Target, barstar (the inhibitor of the ribonuclease barnase) from Nonomuraea: MSLASYQIAGASPGDVIAKIARELSFPDYFGGNLDALYDCLTDLGWLPPGDHMLIWSGTSALAAADAESYARLAAVLTDAVAAGTGTNRRLSVIFWP

Starting minibinder, 81 residues: DEPDIKEIVEYIERILEDLSPEEINAPPEEREELIDKIVEAVMKKFPGGIDREDVKPLVRKLFPAFIRVYREERRRRRRRR

In silico complex, binder last:
Amino acid sequence: MSLASYQIAGASPGDVIAKIARELSFPDYFGGNLDALYDCLTDLGWLPPGDHMLIWSGTSALAAADAESYARLAAVLTDAVAAGTGTNRRLSVIFWP
Amino acid sequence: DEPDIKEIVEYIERILEDLSPEEINAPPEEREELIDKIVEAVMKKFPGGIDREDVKPLVRKLFPAFIRVYREERRRRRRRR
Repeated sequence: MSLASYQIAGASPGDVIAKIARELSFPDYFGGNLDALYDCLTDLGWLPPGDHMLIWSGTSALAAADAESYARLAAVLTDAVAAGTGTNRRLSVIFWP
Repeated sequence: DEPDIKEIVEYIERILEDLSPEEINAPPEEREELIDKIVEAVMKKFPGGIDREDVKPLVRKLFPAFIRVYREERRRRRRRR
């Protein structure tokens, strides 16, 4: 048994959000904003049960380019991970500079 | 190109697969020592391309995820016996 992992990168917050949606196969109604991102990340019902790990590389470059947007996105991911603790579709996130 | 994060994760998972049941069930202080040992092994495997300060949080996130998978697998084996 292994973790399901997903490679995430992007030059802008919007690019990262879009990549997450694509890699995790978000439903077509996904609105592309942080509230919608949180809702989908805390659901994950369309994915198989188990552990799902987002591996987000290049975080230092985004943080340097737009620290506020990086912080908001990182907080949404962190909050979604905490909300998924104890569920059968457990989310985790690796921030890799 | 530098080794990507996926290669590093796979190496860590290989180390975790070799842990004994005692190590897997270690209390928090002993778990920190194991994490430090794993970090050292990663630094030796990928010299010059990665930072210890980035690797330690990675191992801390992988360790509990792996423990859950390991314990579920062991429970399945006991029920089948």

The site is a face of the target's β-sheet and its adjoining loops. From binder helix 1, Ile5 and Ile8 rest against target Trp96, with Ile5 also reaching target Ile55. Along binder helix 4, Asp54, Leu58, Lys61 and Leu62 cover target Pro97, Trp96, Ile94, Val93 and Met53. Farther on, binder Ala65 and Val69 meet target Leu3 and Met1, and binder Arg68 sits near target Asp51 and Arg90. All structures and outcomes here come from prediction rather than measurement.

## Variant 1: L58M

The swap under evaluation is L58M, and the result is predicted to bind about as tightly as the starting design, our first baseline. In helix 4, methionine lies against target Ile94 and Trp96 just as leucine does, so the two hydrophobic side chains seem interchangeable here. Binder Val69 adds a contact with target Ser2, but the baseline stands.

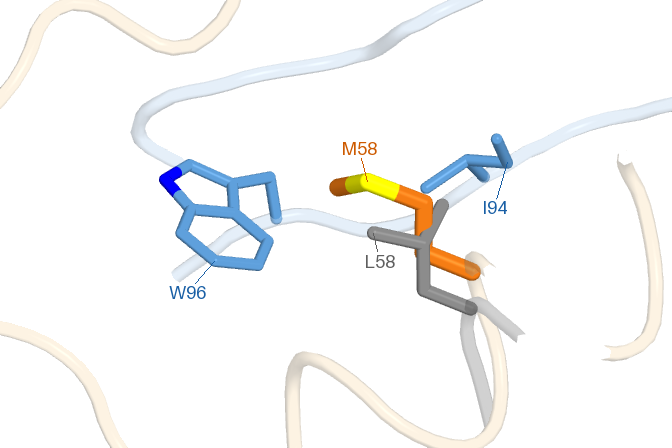
L58M beside target Ile94 and Trp96, with the old side chain gray, the new one orange and target residues blue. In every panel, a dashed line is a polar contact in that particular model; the text counts only contacts that most of the models share.

## Variant 2: P57S, L58M and L62M

Relative to the baseline, P57S with L58M and L62M is predicted to bind better. Binder position 57 makes no lasting target contact either way, 58 stays on target Ile94 and Trp96, and 62 stays on target Met53. Binder Glu72 gains a salt bridge to target Arg90. Flexible methionines and the loss of a proline may let helix 4 settle better, though no single swap can take the credit. All three carry forward.

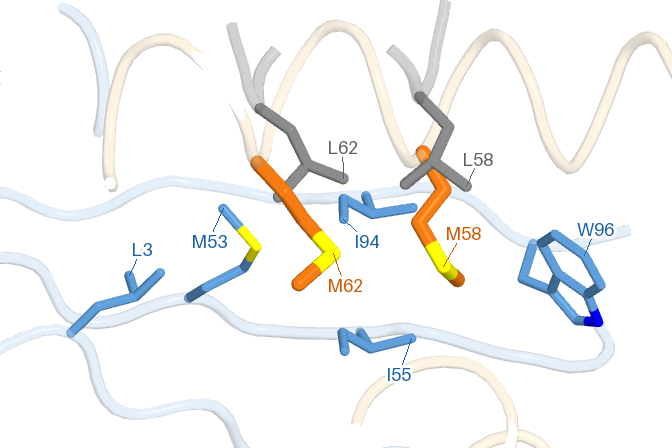
L58M and L62M with target Met53, Ile94 and Trp96.

## Variant 3: I5P

Introduced into the binder, I5P improves the predicted affinity. Proline keeps isoleucine's contacts with target Ile55 and Trp96, while neighbouring binder Asp4 gains a hydrogen bond to target Gln7. Proline suits the first turn of a helix, and it may steady the start of helix 1 while offering its ring to the tryptophan. This becomes the baseline.

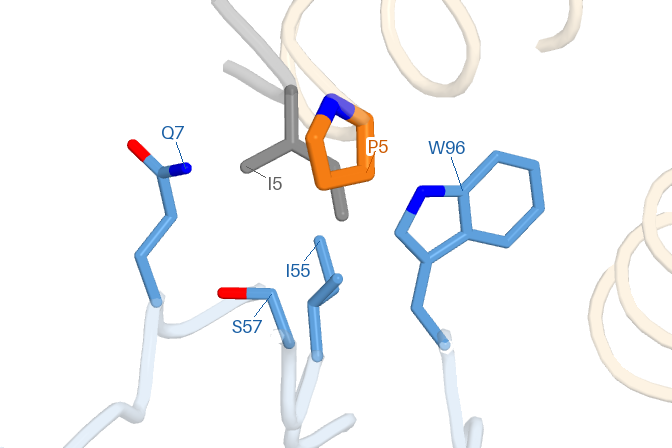
I5P with target Gln7, Ile55 and Trp96.

## Variant 4: E2L

Given E2L, binding is expected to be essentially unaltered. Neither glutamate nor leucine at this binder loop position holds a contact with the target, so the added hydrophobic surface presumably goes unused. The swap is not kept.

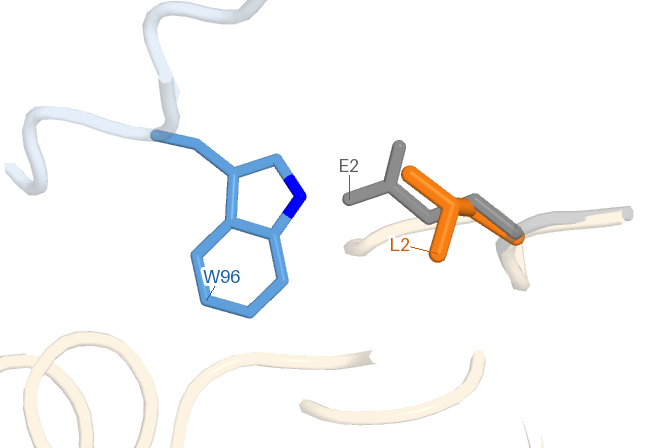
E2L shown with target Trp96.

## Variant 5: M62W and A65K

Against the target, the form carrying M62W and A65K is predicted to perform far worse than the baseline. Beforehand, binder Met62 rests on target Met53 and binder Ala65 on target Asp51. The variant cannot be placed reliably, so there are no new contacts to read. Both swaps add bulk to the contact face of helix 4, making crowding a plausible cause. Neither is kept.

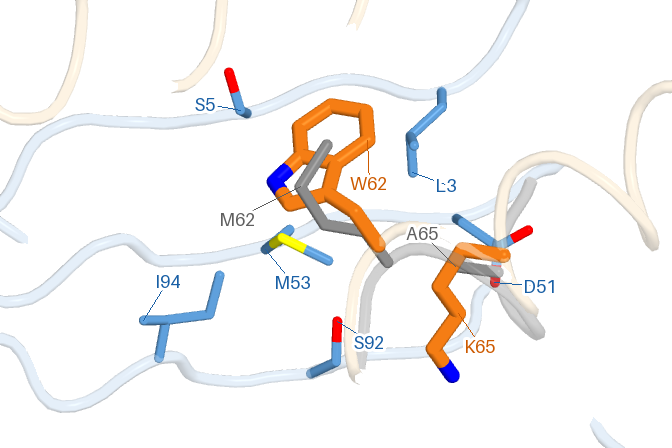
M62W and A65K with target Leu3, Asp51, Met53 and Ile94.

## Variant 6: D54G and A65V

Once D54G and A65V are made, the binder is expected to grip far more loosely than the baseline. Binder Asp54 lies against target Trp96 and Pro97, whereas glycine only grazes the tryptophan. Binder Val65 touches target Leu3 and Met53 as well as Asp51, but binder Lys61 loses a hydrogen bond to the backbone of target Val93. Glycine may loosen the helix, or valine may wedge it off the sheet. Both are dropped.

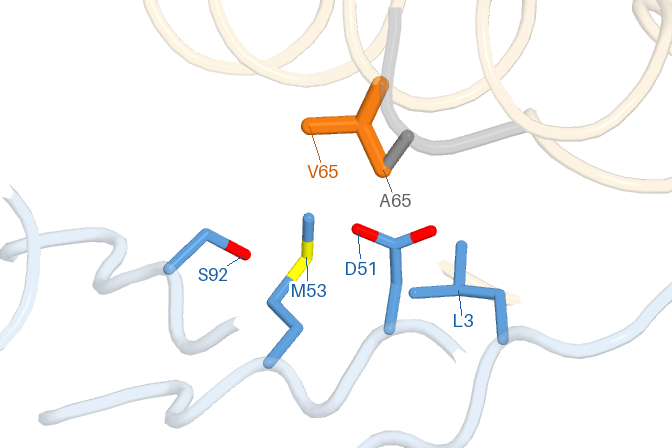
A65V with target Leu3, Asp51 and Met53.

## Variant 7: E17V

Here the swap is E17V, and the modelled binder holds about as tightly as the baseline. This helix 1 position has no persistent contact with the target before or after, which probably explains the indifference. Binder Glu17 stays.

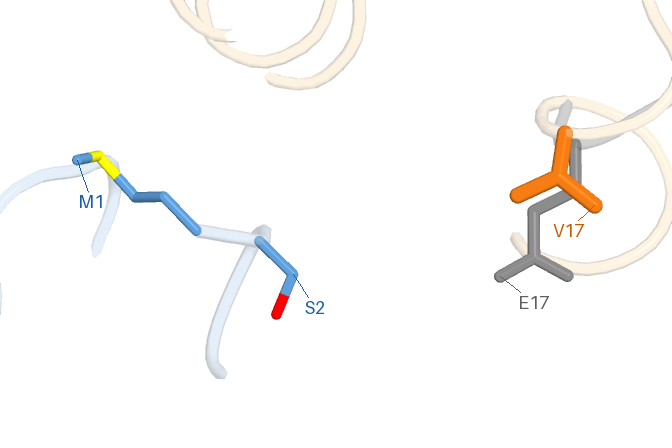
E17V shown with target Met1 and Ser2.

## Variant 8: V9I and M62L

Compared with the baseline, V9I with M62L is predicted to bind worse. Binder position 9 still meets target Ile55, and 62 still meets target Met53. However, binder Lys6 loses touch with target Gln7, and binder Val69 with target Asp51. Even conservative changes of shape may alter how the helices sit, though either swap could be responsible. The baseline stands.

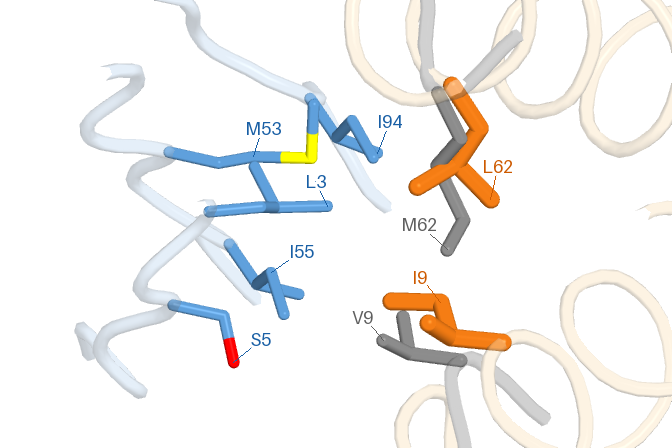
V9I and M62L with target Met53, Ile55 and Ile94.

## Variant 9: P5N and A65S

Introduced together, P5N and A65S severely compromise the predicted affinity. In the baseline, binder Pro5 covers target Ile55 and Trp96, and binder Ala65 abuts target Asp51; the variant yields no trustworthy arrangement. Both swaps put polar groups where nonpolar ones make contact, and burying them may be costly. Neither carries forward.

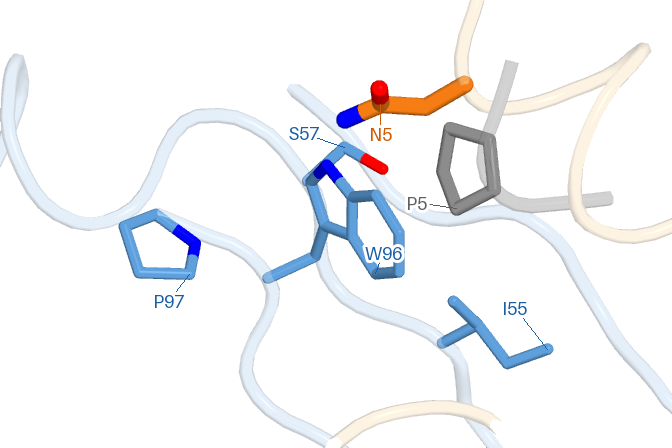
P5N with target Ile55, Ser57 and Trp96.

## Variant 10: P5I, I8L and E13L

With P5I, I8L and E13L, binding is expected to be diminished. Binder Ile5 and Leu8 keep their predecessors' hydrophobic partners, and position 13 still only brushes target Leu3. What disappears is the hold on target Gln7, both the hydrogen bond from binder Asp4 and the contact from binder Lys6. That fits an undoing of the I5P gain, although the other swaps may contribute. All three are dropped.

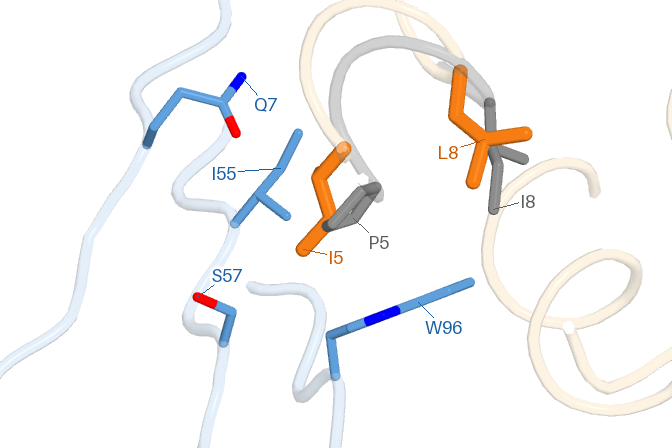
P5I and I8L with target Gln7, Ile55 and Trp96.

## Variant 11: E17M and K61F

The form with E17M and K61F performs far worse than the baseline in the prediction. Binder position 17 remains out of steady contact. Binder Lys61 lies along target Val93 and Ile94, hydrogen bonding to the Val93 backbone, but phenylalanine goes instead to target Asp51, Met53, Leu91 and Ser92. Binder Val9 gains target Met53, while binder Val69 loses target Asp51 and binder Glu72 its salt bridge. The bulky ring is the likelier culprit, and neither swap is kept.

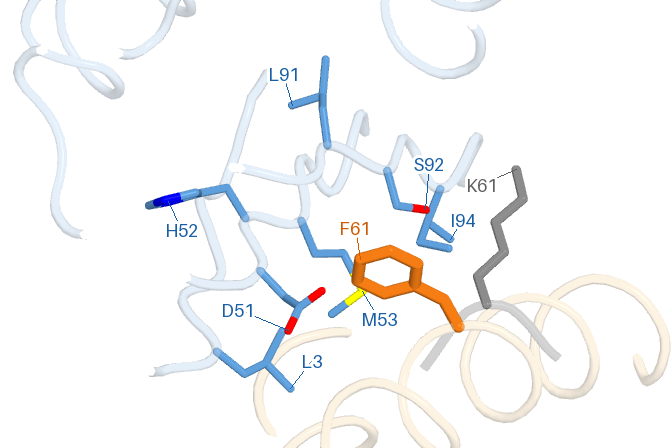
K61F with target Asp51, Met53, Leu91 and Ser92.

## Variant 12: E13D

After E13D, the binder is expected to grip about as tightly as the baseline. Glutamate at this helix 1 position merely skims target Leu3, whereas aspartate touches and hydrogen bonds to target Ser2. A bond at the rim may do little more than replace one to water. Binder Glu13 stays.

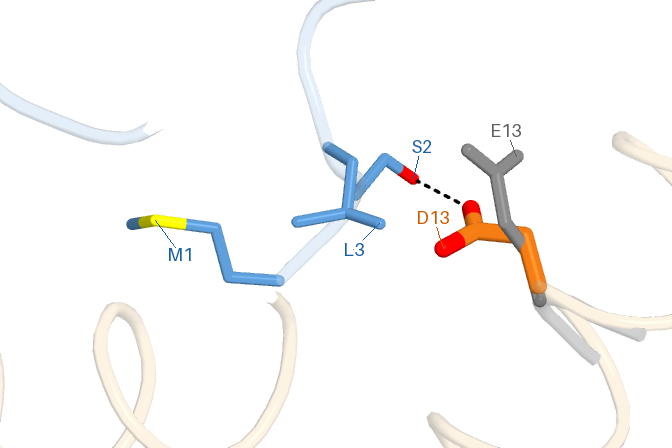
E13D with target Met1, Ser2 and Leu3.

## Variant 13: R68Y

The swap being evaluated is R68Y, and it gives a tighter predicted binder than the baseline. Binder Arg68, in helix 4, forms a salt bridge with target Asp51 but also presses against the like-charged target Arg90. Tyrosine lies on target Gly50 and Arg90 and hydrogen bonds to the backbone of target Thr87. These contacts and the relief of repulsion apparently outweigh losing the salt bridges of binder Arg68 and Glu72, along with binder Val69's contact with target Asp51. The swap carries forward.

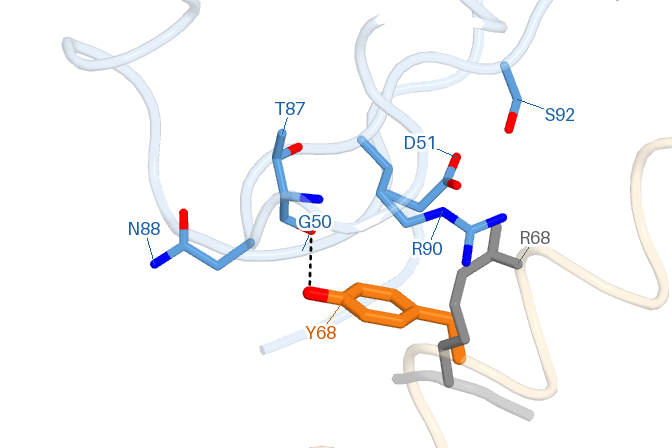
R68Y with target Gly50, Asp51, Thr87 and Arg90.

## Variant 14: D54P

Relative to the baseline, D54P is computed to bind far worse. Proline still meets target Trp96 and Pro97, but the binder shifts. Its Met62 gains target Leu3, its Val9 leaves target Ile55, and its Tyr68 loses target Gly50 and Thr87. Proline's constrained backbone may reposition helix 4, with effects far from the swap. The baseline stands.

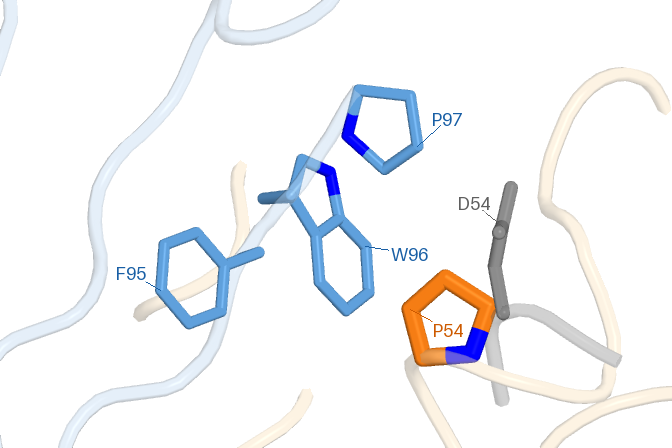
D54P with target Phe95, Trp96 and Pro97.

## Variant 15: A65D

Placed in the binder, A65D greatly compromises the predicted affinity. Alanine sits against target Asp51, whereas aspartate forms a salt bridge with target Arg90 in a shifted pose. Binder Val9 picks up target Met53, but binder Tyr68 loses target Gly50, Thr87 and Arg90. A larger, negative side chain beside target Asp51 plausibly forces the move, and the new ion pair does not compensate. Binder Ala65 stays.

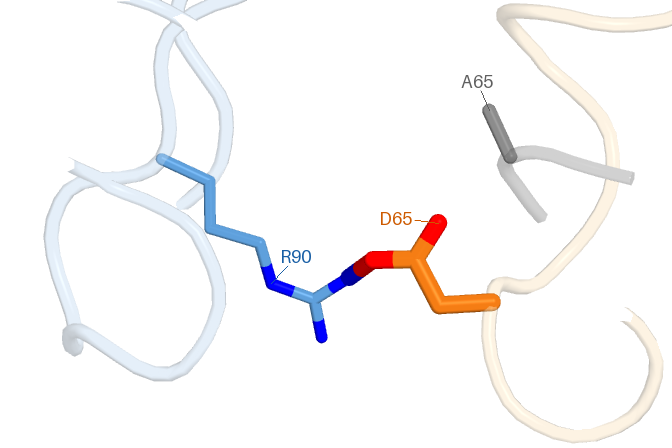
A65D with target Arg90, the old binder laid onto the new pose.

## Variant 16: E10D and K61V

Given E10D and K61V, binding is expected to improve. Binder position 10 has no stable target contact in either form. Binder Lys61 touches target Ile94 and hydrogen bonds to the backbone of target Val93; valine gives up that bond and nestles against both residues. Binder Lys6 also loses a hydrogen bond to target Ser5. Compact hydrophobic packing at 61 is the likelier explanation, though it is not isolated from E10D. Both are kept.

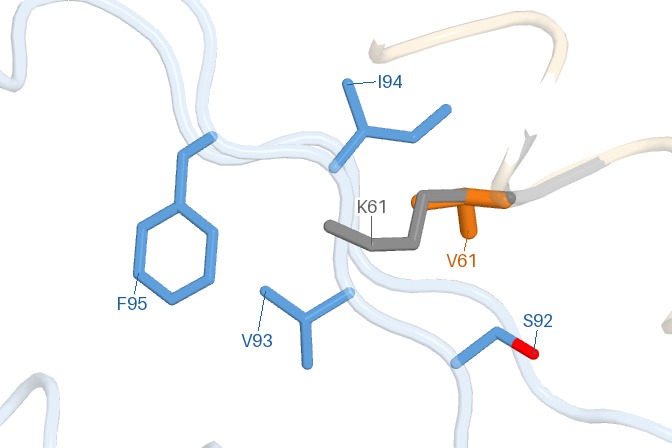
K61V with target Ser92, Val93 and Ile94.

## The resulting design

Variant 16 is the best overall, carrying I5P, E10D, P57S, L58M, K61V, L62M and R68Y. It is predicted to bind far better than the start, with a confidently modelled interface.

Final sequence: DEPDPKEIVDYIERILEDLSPEEINAPPEEREELIDKIVEAVMKKFPGGIDREDVKSMVRVMFPAFIYVYREERRRRRRRR

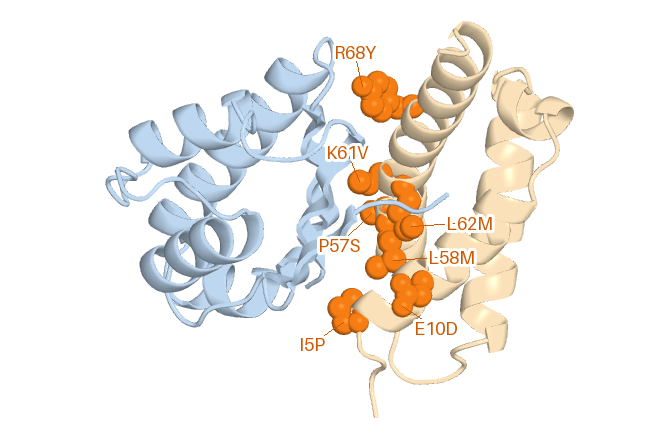
The final complex, with the target pale blue, the binder pale orange and side chains that differ from the start as orange spheres.

## What this target wants

The predictions favor modest-sized nonpolar side chains over target Met53, Ile55, Val93, Ile94 and Trp96. On binder helix 1, that means Pro5 supported by Ile8 and Val9, with nearby Asp4 bonding to target Gln7. On helix 4, leucine or methionine serves at 58, while Val61 and Met62 appear favorable, though each is tested only alongside other swaps. At binder position 68, beside target Arg90, tyrosine is favored over arginine.

The predictions also favor keeping binder Asp54 and Ala65. Every variant altering either fares far worse, although only D54P and A65D are tested alone. Large aromatics at binder positions 61 and 62 and a polar residue at 5 look risky on the evidence of combined swaps, while single swaps at 2, 13 and 17 change little. A new salt bridge or hydrogen bond is no guarantee of better predicted binding, least of all when it unseats the rest of the interface.